# Mutating a nanobody against a Nudix hydrolase domain-containing protein

The target is a Nudix hydrolase domain-containing protein from Bacillaceae.

Target sequence: MDVKRFLKGLGDRKPAIMGSEHFSKFAVFLPLLKMNNEYHLLFEVRSMQLRHQPGEICFPGGRMEPDDRTAKETAMRETSEELGIPITSLSEVYPLDYVIPGFGKRIIYPYVGLIEQGTEIRPNPQEVETVFTVPLSYLQSVEPECYKINFKIAPEKNFPLHLIPGGKNYNWQIKQMDEYFYYYKDYVIWGLTASILKHFLDLTAKSAKEQDRFTE

Starting nanobody, numbered sequentially along its chain: QVQLVETGGGLVQPGGSLRLSCTASGFIFSAYNMHWVRQAPGKGLEWLSSIGPDGSITSYADSVKGRFTISRDNAKNTLYLQMNSLQPDDTAVYFCARIRYGGGPLVPLYWGQGTQVTVSS

The predicted pose of the binder on its target:
Amino acid sequence: MDVKRFLKGLGDRKPAIMGSEHFSKFAVFLPLLKMNNEYHLLFEVRSMQLRHQPGEICFPGGRMEPDDRTAKETAMRETSEELGIPITSLSEVYPLDYVIPGFGKRIIYPYVGLIEQGTEIRPNPQEVETVFTVPLSYLQSVEPECYKINFKIAPEKNFPLHLIPGGKNYNWQIKQMDEYFYYYKDYVIWGLTASILKHFLDLTAKSAKEQDRFTE
Amino acid sequence: QVQLVETGGGLVQPGGSLRLSCTASGFIFSAYNMHWVRQAPGKGLEWLSSIGPDGSITSYADSVKGRFTISRDNAKNTLYLQMNSLQPDDTAVYFCARIRYGGGPLVPLYWGQGTQVTVSS
Repeated sequence: MDVKRFLKGLGDRKPAIMGSEHFSKFAVFLPLLKMNNEYHLLFEVRSMQLRHQPGEICFPGGRMEPDDRTAKETAMRETSEELGIPITSLSEVYPLDYVIPGFGKRIIYPYVGLIEQGTEIRPNPQEVETVFTVPLSYLQSVEPECYKINFKIAPEKNFPLHLIPGGKNYNWQIKQMDEYFYYYKDYVIWGLTASILKHFLDLTAKSAKEQDRFTE
Repeated sequence: QVQLVETGGGLVQPGGSLRLSCTASGFIFSAYNMHWVRQAPGKGLEWLSSIGPDGSITSYADSVKGRFTISRDNAKNTLYLQMNSLQPDDTAVYFCARIRYGGGPLVPLYWGQGTQVTVSS
């Protein structure tokens, strides 16, 4: 192997997250709509008839399909389909930070944008039981409850413990994950949806401080 | 305090109809989703139908779709369930409820004492 030729070839390569070529790719859309002179964030409620997690709360979105050229196209297509609204009713669509939940076999590309005022929302009853909105000001004014989930590492039966320092006494790092809970009326927003929501709200808080500096 | 009081149950023949009512107090009724659930003898709770705060969005379990109609009158703080084409399998205690959306087991946040519906020939 010509090492110098290999190294020079890396210069043309775009780095990626290791293993991500096998990730399932999803996109979600955080819909903002103006109601009564203030912005609301729209959420979906999954069918109450589902065997697992009936009534789960989520943002519009879904799996990237081969015909989607970008995650943005996925987010907008899925939102249009699930909410029964024209793609042209979506504007000011911008990416948020990518999410790799848990021990990563998927990556989620969140987007935020506007639903045009006056758009009739007609949720697809096969995918969405109902929708609801929450004032952005409310979400910015509350602290979510935070709980921890601890992950215990359990090697498989024949894991070669004798080949690692410490053997069966190896100090596996305990993985700990924060789970946030937002409450609004009778809705509980938690899990991945709450994680994405909290990150979005943190970005709005940072932007609000920058705006205040210019108006004072 | 939240109170929900169901009325309108009774004995009806197969194919018959009943209209259930639920009077709500202790909260701003028009601000909340409302639900009907039932519990058949020896079985767990079964969700039947939901209606949004202004009444414009409704949903139904497959077992009752097309036969039952949920509605609300916010001026009277009252929730309704019109039940048509009743069958013996519809025999249960029926509850109106406020239910936590977002996951977890089907456990109403608030529910009434229920009203018995019996369908038999």

All structures and outcomes here are computed rather than measured, so read each effect on binding as a prediction.

## Y101L

Problem: Explain what Y101L, in CDR3, does to the binding of the starting nanobody.

Solution: It enhances predicted binding and is carried forward. Tyr101 rests against target Val45 and Tyr187, while its backbone hydrogen-bonds to the backbones of target Asp186 and Val188. Leucine keeps all of this except the Val45 contact. The contacts alone do not explain the gain, but a medium-sized hydrophobic side chain may fit here better than an aromatic ring.

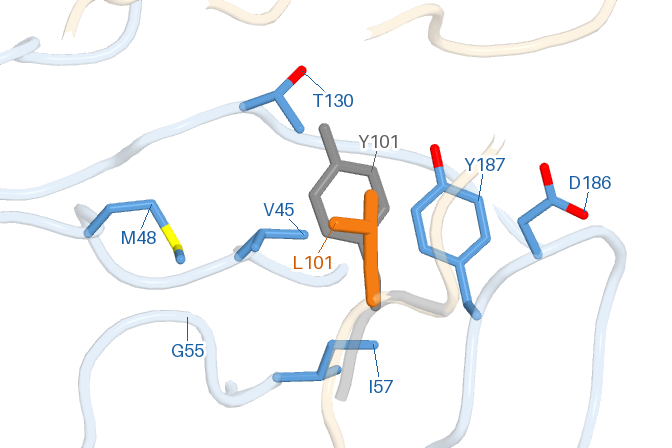
Y101L, with the old side chain gray, the new one orange and target residues, including Val45, Asp186 and Tyr187, blue. Each close-up shows one of several predicted models, with close polar atoms joined by dashes; only those that persist from model to model count as bonds in the text.

## A31D

Problem: How is binding affected by adding A31D, in CDR1?

Solution: Positively, according to the prediction, so A31D joins Y101L. Alanine and aspartate both hydrogen-bond to target Lys185 through their backbone, and binder Arg100 now gains a hydrogen bond to that lysine's backbone. The new negative charge may also complement the lysine, although no salt bridge appears.

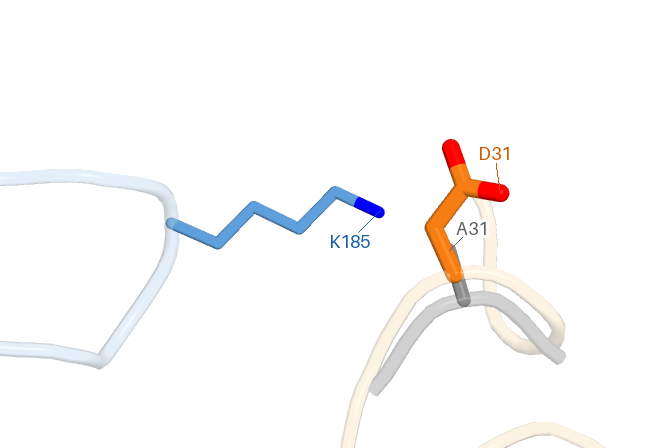
A31D with target Lys185.

## G103F

Problem: Does G103F, in CDR3, weaken binding?

Solution: No, predicted binding looks unaffected, and glycine stays. Gly103 only grazes target Val188, whereas phenylalanine lies against target Phe181, Val188 and Trp190. Binder Leu106 also reaches target Met48, but binder Arg100 loses its hydrogen bond to target Lys185. The added hydrophobic contact brings no net benefit.

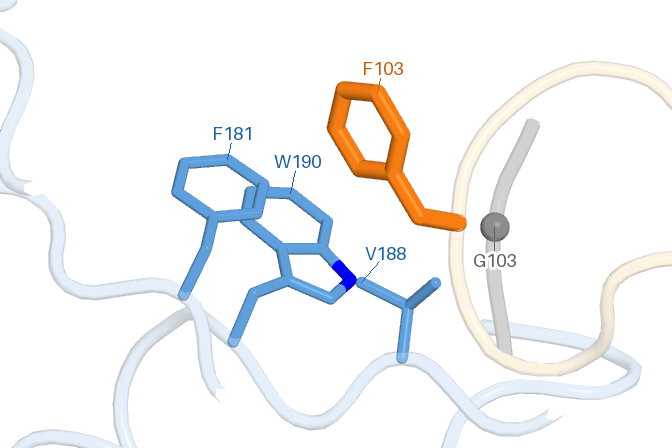
G103F with target Phe181, Val188 and Trp190.

## I57F

Problem: Suppose I57F is introduced in CDR2. What happens to binding?

Solution: Predicted binding stays put, and isoleucine is retained. Ile57 sits against target Thr130, and the larger phenylalanine extends that contact to target Pro123 and Val131. Either hydrophobic side chain seems adequate for this patch.

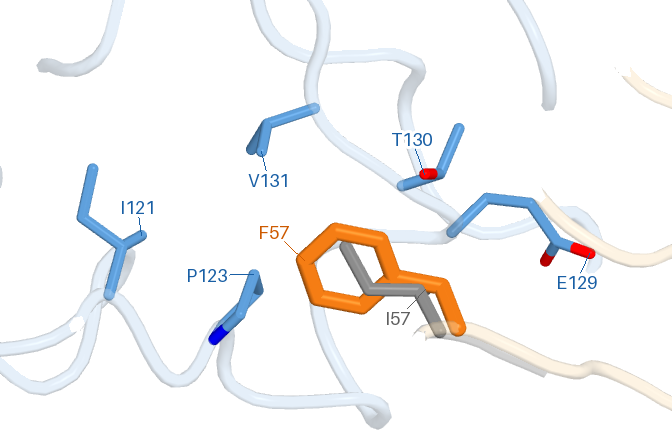
I57F with target residues including Pro123, Thr130 and Val131.

## G103D

Problem: Is G103D, in CDR3, bad news for binding?

Solution: Yes, it is predicted to be bad news, and it is dropped. Glycine's faint contact with target Val188 gives way to an equally faint one with target Trp190, and binder Arg100 loses its hydrogen bond to target Lys185. G103F loses that bond without penalty, so the likelier cost is placing an unpaired charge beside a hydrophobic patch.

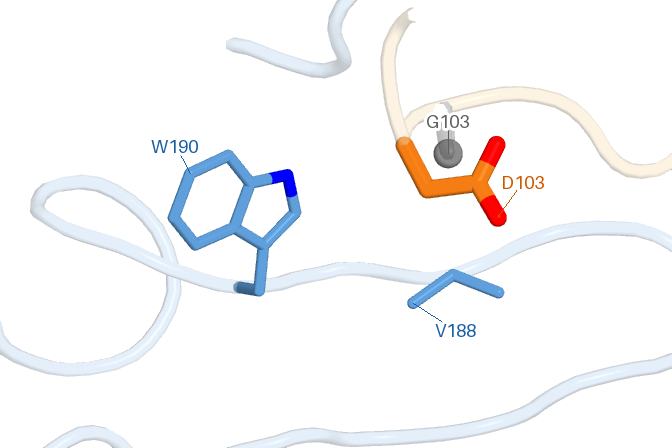
G103D with target Val188 and Trp190.

## G52N

Problem: Explain what G52N, in CDR2, does to binding.

Solution: It enhances modelled binding, so the best design so far now carries Y101L, A31D and G52N. Gly52 has no consistent contact with the target, and asparagine only brushes target Thr130. The hydrogen bond from binder Arg100 to target Lys185 disappears. These contacts do not account for the gain, though replacing a flexible glycine may steady the loop.

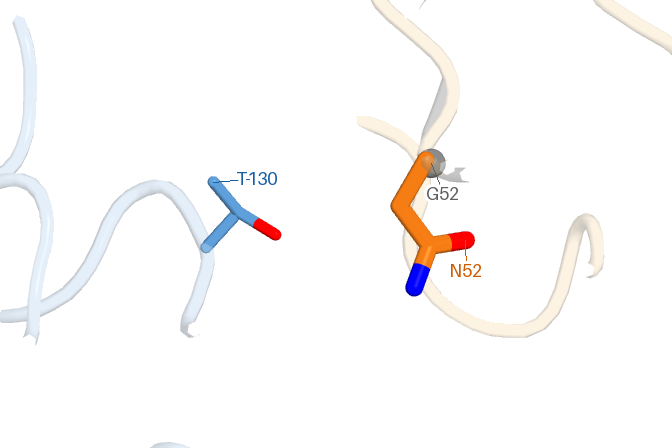
G52N with target Thr130.

## L101R

Problem: How is binding affected by L101R, in CDR3?

Solution: Negatively, in the prediction, so leucine stays. Arginine preserves the backbone bonds to target Asp186 and Val188 and the contact with target Tyr187. It adds a salt bridge to target Glu129, and binder Gly103 gains a backbone bond to target Gly55. However, binder Arg100 loses the contact with target Tyr183 that it makes in the best design so far. Fitting a long, charged side chain into a partly hydrophobic site may cost more than the salt bridge returns.

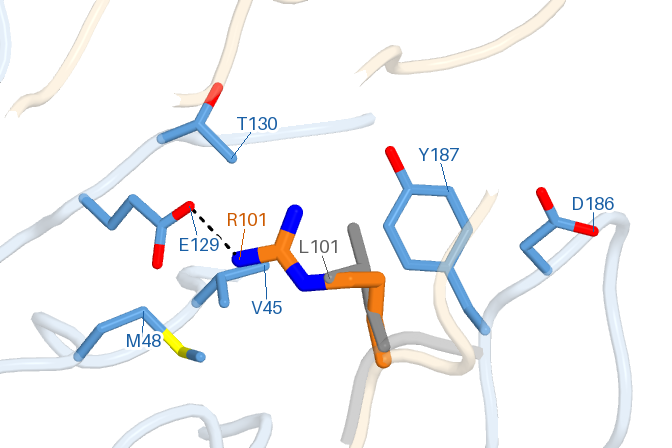
L101R with target residues including Glu129, Asp186 and Tyr187.

## L109A

Problem: Does L109A, in CDR3, weaken binding?

Solution: Yes, it is predicted to, and it is not kept. Leu109 leans on target Asp186, while the shorter alanine makes no lasting contact. Binder Arg100 also parts from target Tyr183. Leucine may help shelter the salt bridge between binder Arg98 and target Asp186 from water.

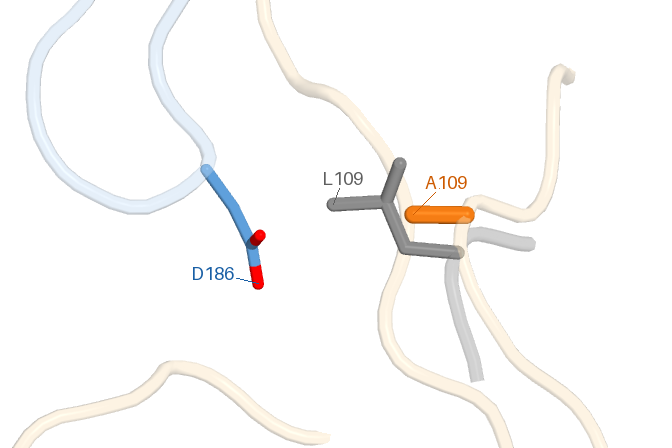
L109A with target Asp186.

## N52Y

Problem: Suppose N52Y is introduced in CDR2. What happens to binding?

Solution: Predicted binding decreases sharply, and asparagine stays. Where Asn52 only skims target Thr130, tyrosine presses against target Thr130 and Val131, hydrogen-bonding to the former and to the backbone of the latter. Meanwhile, binder Ile57 loses target Thr130 and binder Arg100 loses target Tyr183. The bulky ring plausibly makes its contacts by displacing a neighbour and disturbing the wider fit.

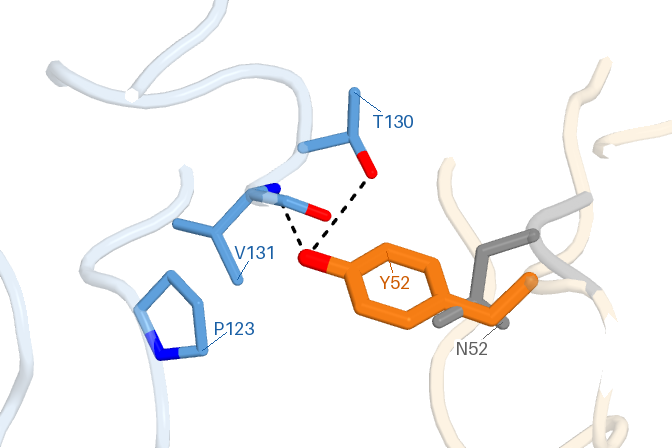
N52Y with target Pro123, Thr130 and Val131.

## L101A

Problem: Is L101A, in CDR3, bad news for binding?

Solution: Yes, the prediction is very bad news, and leucine is retained. Alanine keeps the backbone bonds to target Asp186 and Val188 and still meets target Tyr187, though binder Arg100 loses target Tyr183. A methyl group probably fills too little space. Together with tyrosine and arginine, this suggests that the site prefers a hydrophobic side chain of intermediate size.

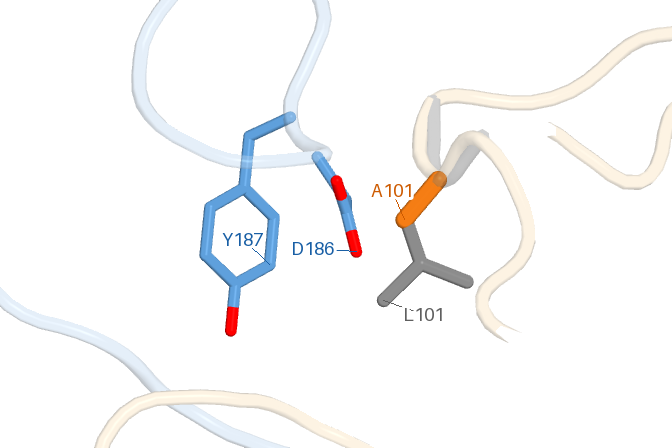
L101A with target Asp186 and Tyr187.

## G103I

Problem: Explain what G103I, in CDR3, does to binding.

Solution: It leaves predicted binding essentially unchanged and is not carried forward. Isoleucine turns glycine's glancing contact with target Val188 into a fuller one, while binder Arg100 loses target Tyr183. Position 103 thus appears to tolerate hydrophobic side chains without rewarding them. Losing the Tyr183 contact is also unlikely, by itself, to explain the declines in earlier variants.

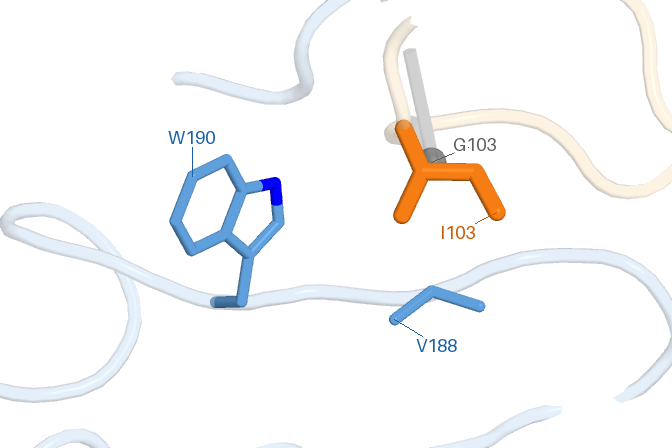
G103I with target Val188 and Trp190.

## R98Y

Problem: How is binding affected by R98Y, in CDR3?

Solution: Very negatively, according to the prediction, so arginine stays. Arg98 lies against target Asp186 and forms a salt bridge with it. The tyrosine variant cannot be placed reliably on the target, so its contacts are unknown. A neutral ring cannot supply the charge pairing, which is a likely reason for the decline.

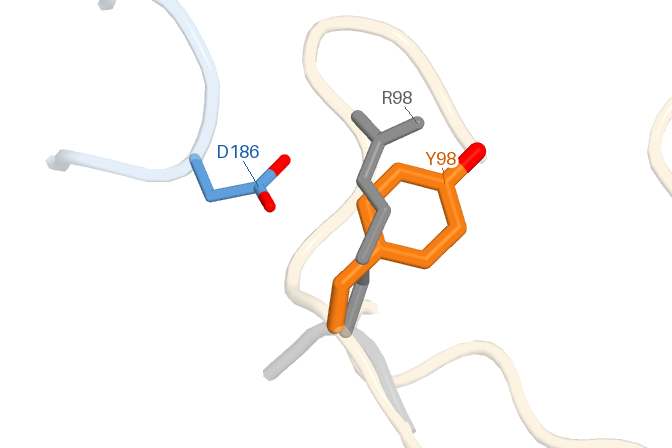
R98Y with target Asp186, the variant superimposed on the earlier design's pose.

## S50Y

Problem: Does S50Y, in CDR2, weaken binding?

Solution: Yes, modelled binding weakens, and serine is kept. Ser50 hardly reaches target Glu129. Tyrosine contacts target Met48, Glu129 and Thr130 and hydrogen-bonds to Thr130, while binder Trp47, Leu101 and Leu106 all gain contact with target Met48. These additions do not explain the decline, although crowding by the larger side chain is possible.

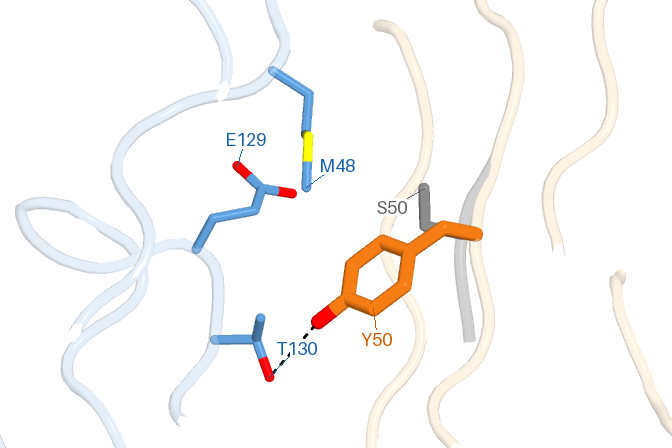
S50Y with target Met48, Glu129 and Thr130.

## S59R

Problem: Suppose S59R is introduced in CDR2. What happens to binding?

Solution: Predicted binding stays about level, and the best design so far is unchanged. Ser59 hydrogen-bonds to target Glu129. Arginine instead lies along target Pro125 and Glu129 and bonds to the backbones of target Val128 and Glu129, without forming a salt bridge. Binder Leu106 gains target Met48 as binder Arg100 loses target Tyr183. The gains and losses seem to cancel.

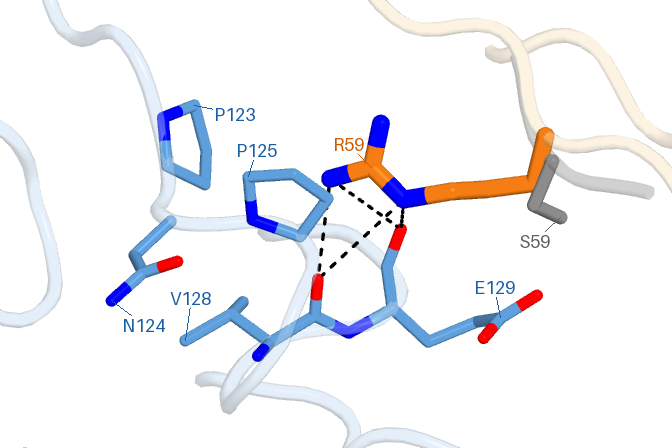
S59R with target residues including Pro125, Val128 and Glu129.

## I99N

Problem: Is I99N, in CDR3, bad news for binding?

Solution: Yes, it is very bad news for predicted binding, and it is discarded. Ile99 has only marginal contact with target Asp186, yet the asparagine variant yields no trustworthy bound arrangement. Direct contacts do not explain this. Isoleucine may provide hydrophobic support within the nanobody, holding its neighbours Arg98 and Arg100 in position.

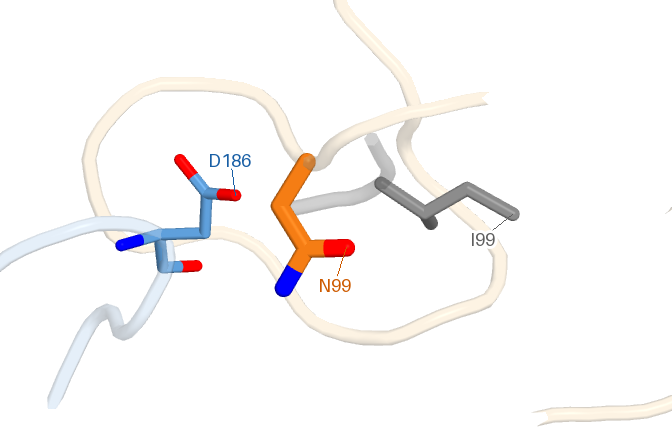
I99N with target Asp186, the variant superimposed on the earlier design's pose.

## Y32K

Problem: Explain what Y32K, in CDR1, does to binding.

Solution: It greatly impairs predicted binding, so tyrosine stays. Tyr32 rests against target Lys185 and Asp186, whereas lysine scarcely meets Asp186. Binder Asp31 loses its backbone bond to target Lys185, and binder Arg98 and Arg100 lose their packing against target Asp186 and Tyr183, respectively. New contacts from binder Trp47 to target Met48 and Glu129, and a hydrogen bond from binder Ser50 to Glu129, do not compensate. The ring probably braces this region in a way that flexible lysine cannot.

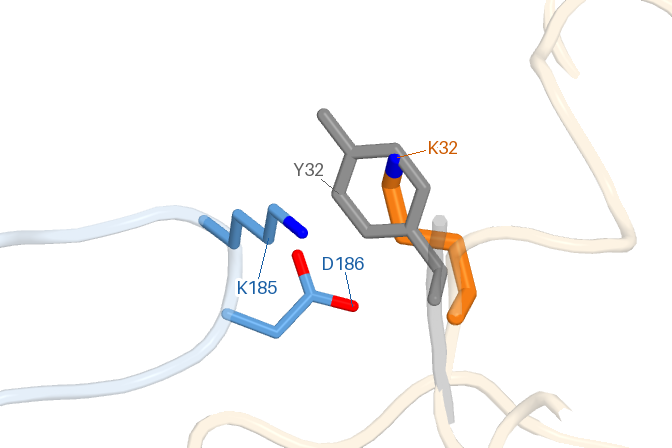
Y32K with target Lys185 and Asp186.

## S59H

Problem: How is binding affected by S59H, in CDR2?

Solution: Negatively, in the prediction, and serine remains. Histidine trades serine's hydrogen bond to target Glu129 for one to that residue's backbone, and it contacts target Pro125 and Glu129. Arginine makes a similar trade without penalty, perhaps because it is positively charged and flexible enough to reach the backbone of target Val128 as well.

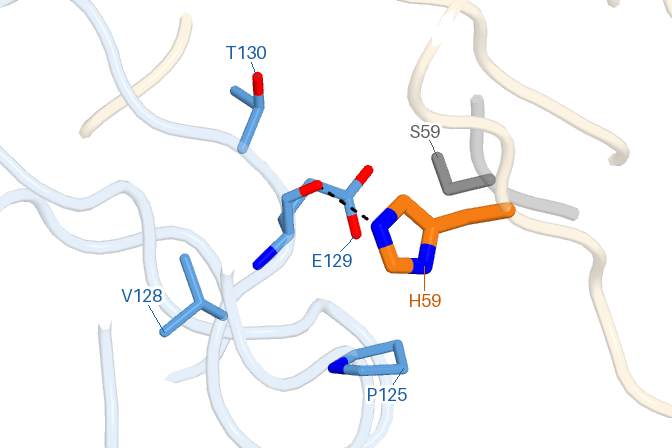
S59H with target Pro125, Val128, Glu129 and Thr130.

## What this target wants from a binder

The best design overall combines A31D, G52N and Y101L. It is predicted to bind far better than the starting nanobody, and its interface is modelled with confidence.

Final sequence: QVQLVETGGGLVQPGGSLRLSCTASGFIFSDYNMHWVRQAPGKGLEWLSSINPDGSITSYADSVKGRFTISRDNAKNTLYLQMNSLQPDDTAVYFCARIRLGGGPLVPLYWGQGTQVTVSS

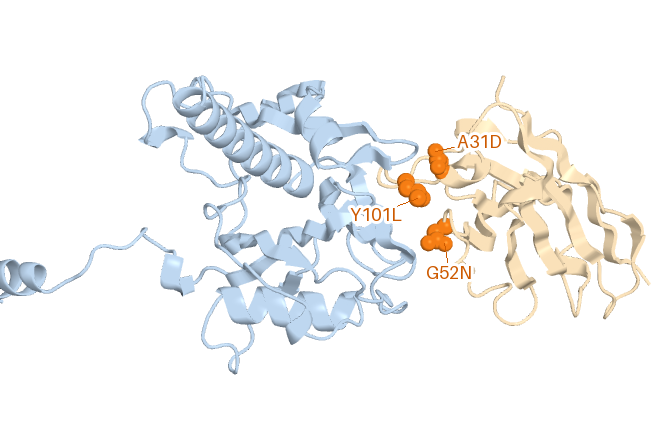
The final complex, with the target pale blue, the binder pale orange and the side chains changed by A31D, G52N and Y101L as orange spheres.

The predictions favor an interface centred on the target's stretch from Lys185 to Val188. Target Asp186 is best met by a positive charge at binder position 98, with an aromatic ring at 32 and leucine at 109 alongside. Binder position 101 pairs with the target's backbone and does best with a medium-sized hydrophobic side chain against target Tyr187. In the binder, aspartate is preferred to alanine at 31, and hydrophobic Ile99 matters despite little direct contact.

Binder Asn33 hydrogen-bonds to target Tyr187, binder Arg100 rests on target Tyr183 and Val188, and the backbone of binder Gly102 bonds to target Gly55 and Trp190. No variant tests these positions.

Near target Glu129 and Thr130, the predictions favor small polar binder residues, namely Ser50, Asn52 and Ser59, beside a hydrophobic residue at 57. Phenylalanine at 57, arginine at 59, and phenylalanine or isoleucine at 103 are tolerated without gain.

The predictions argue against tyrosine at binder positions 50, 52 or 98, histidine at 59, lysine at 32, asparagine at 99, arginine at 101 and aspartate at 103, and against trimming Leu101 or Leu109 to alanine. On this target, extra contacts from a larger side chain are a poor guide to better predicted binding.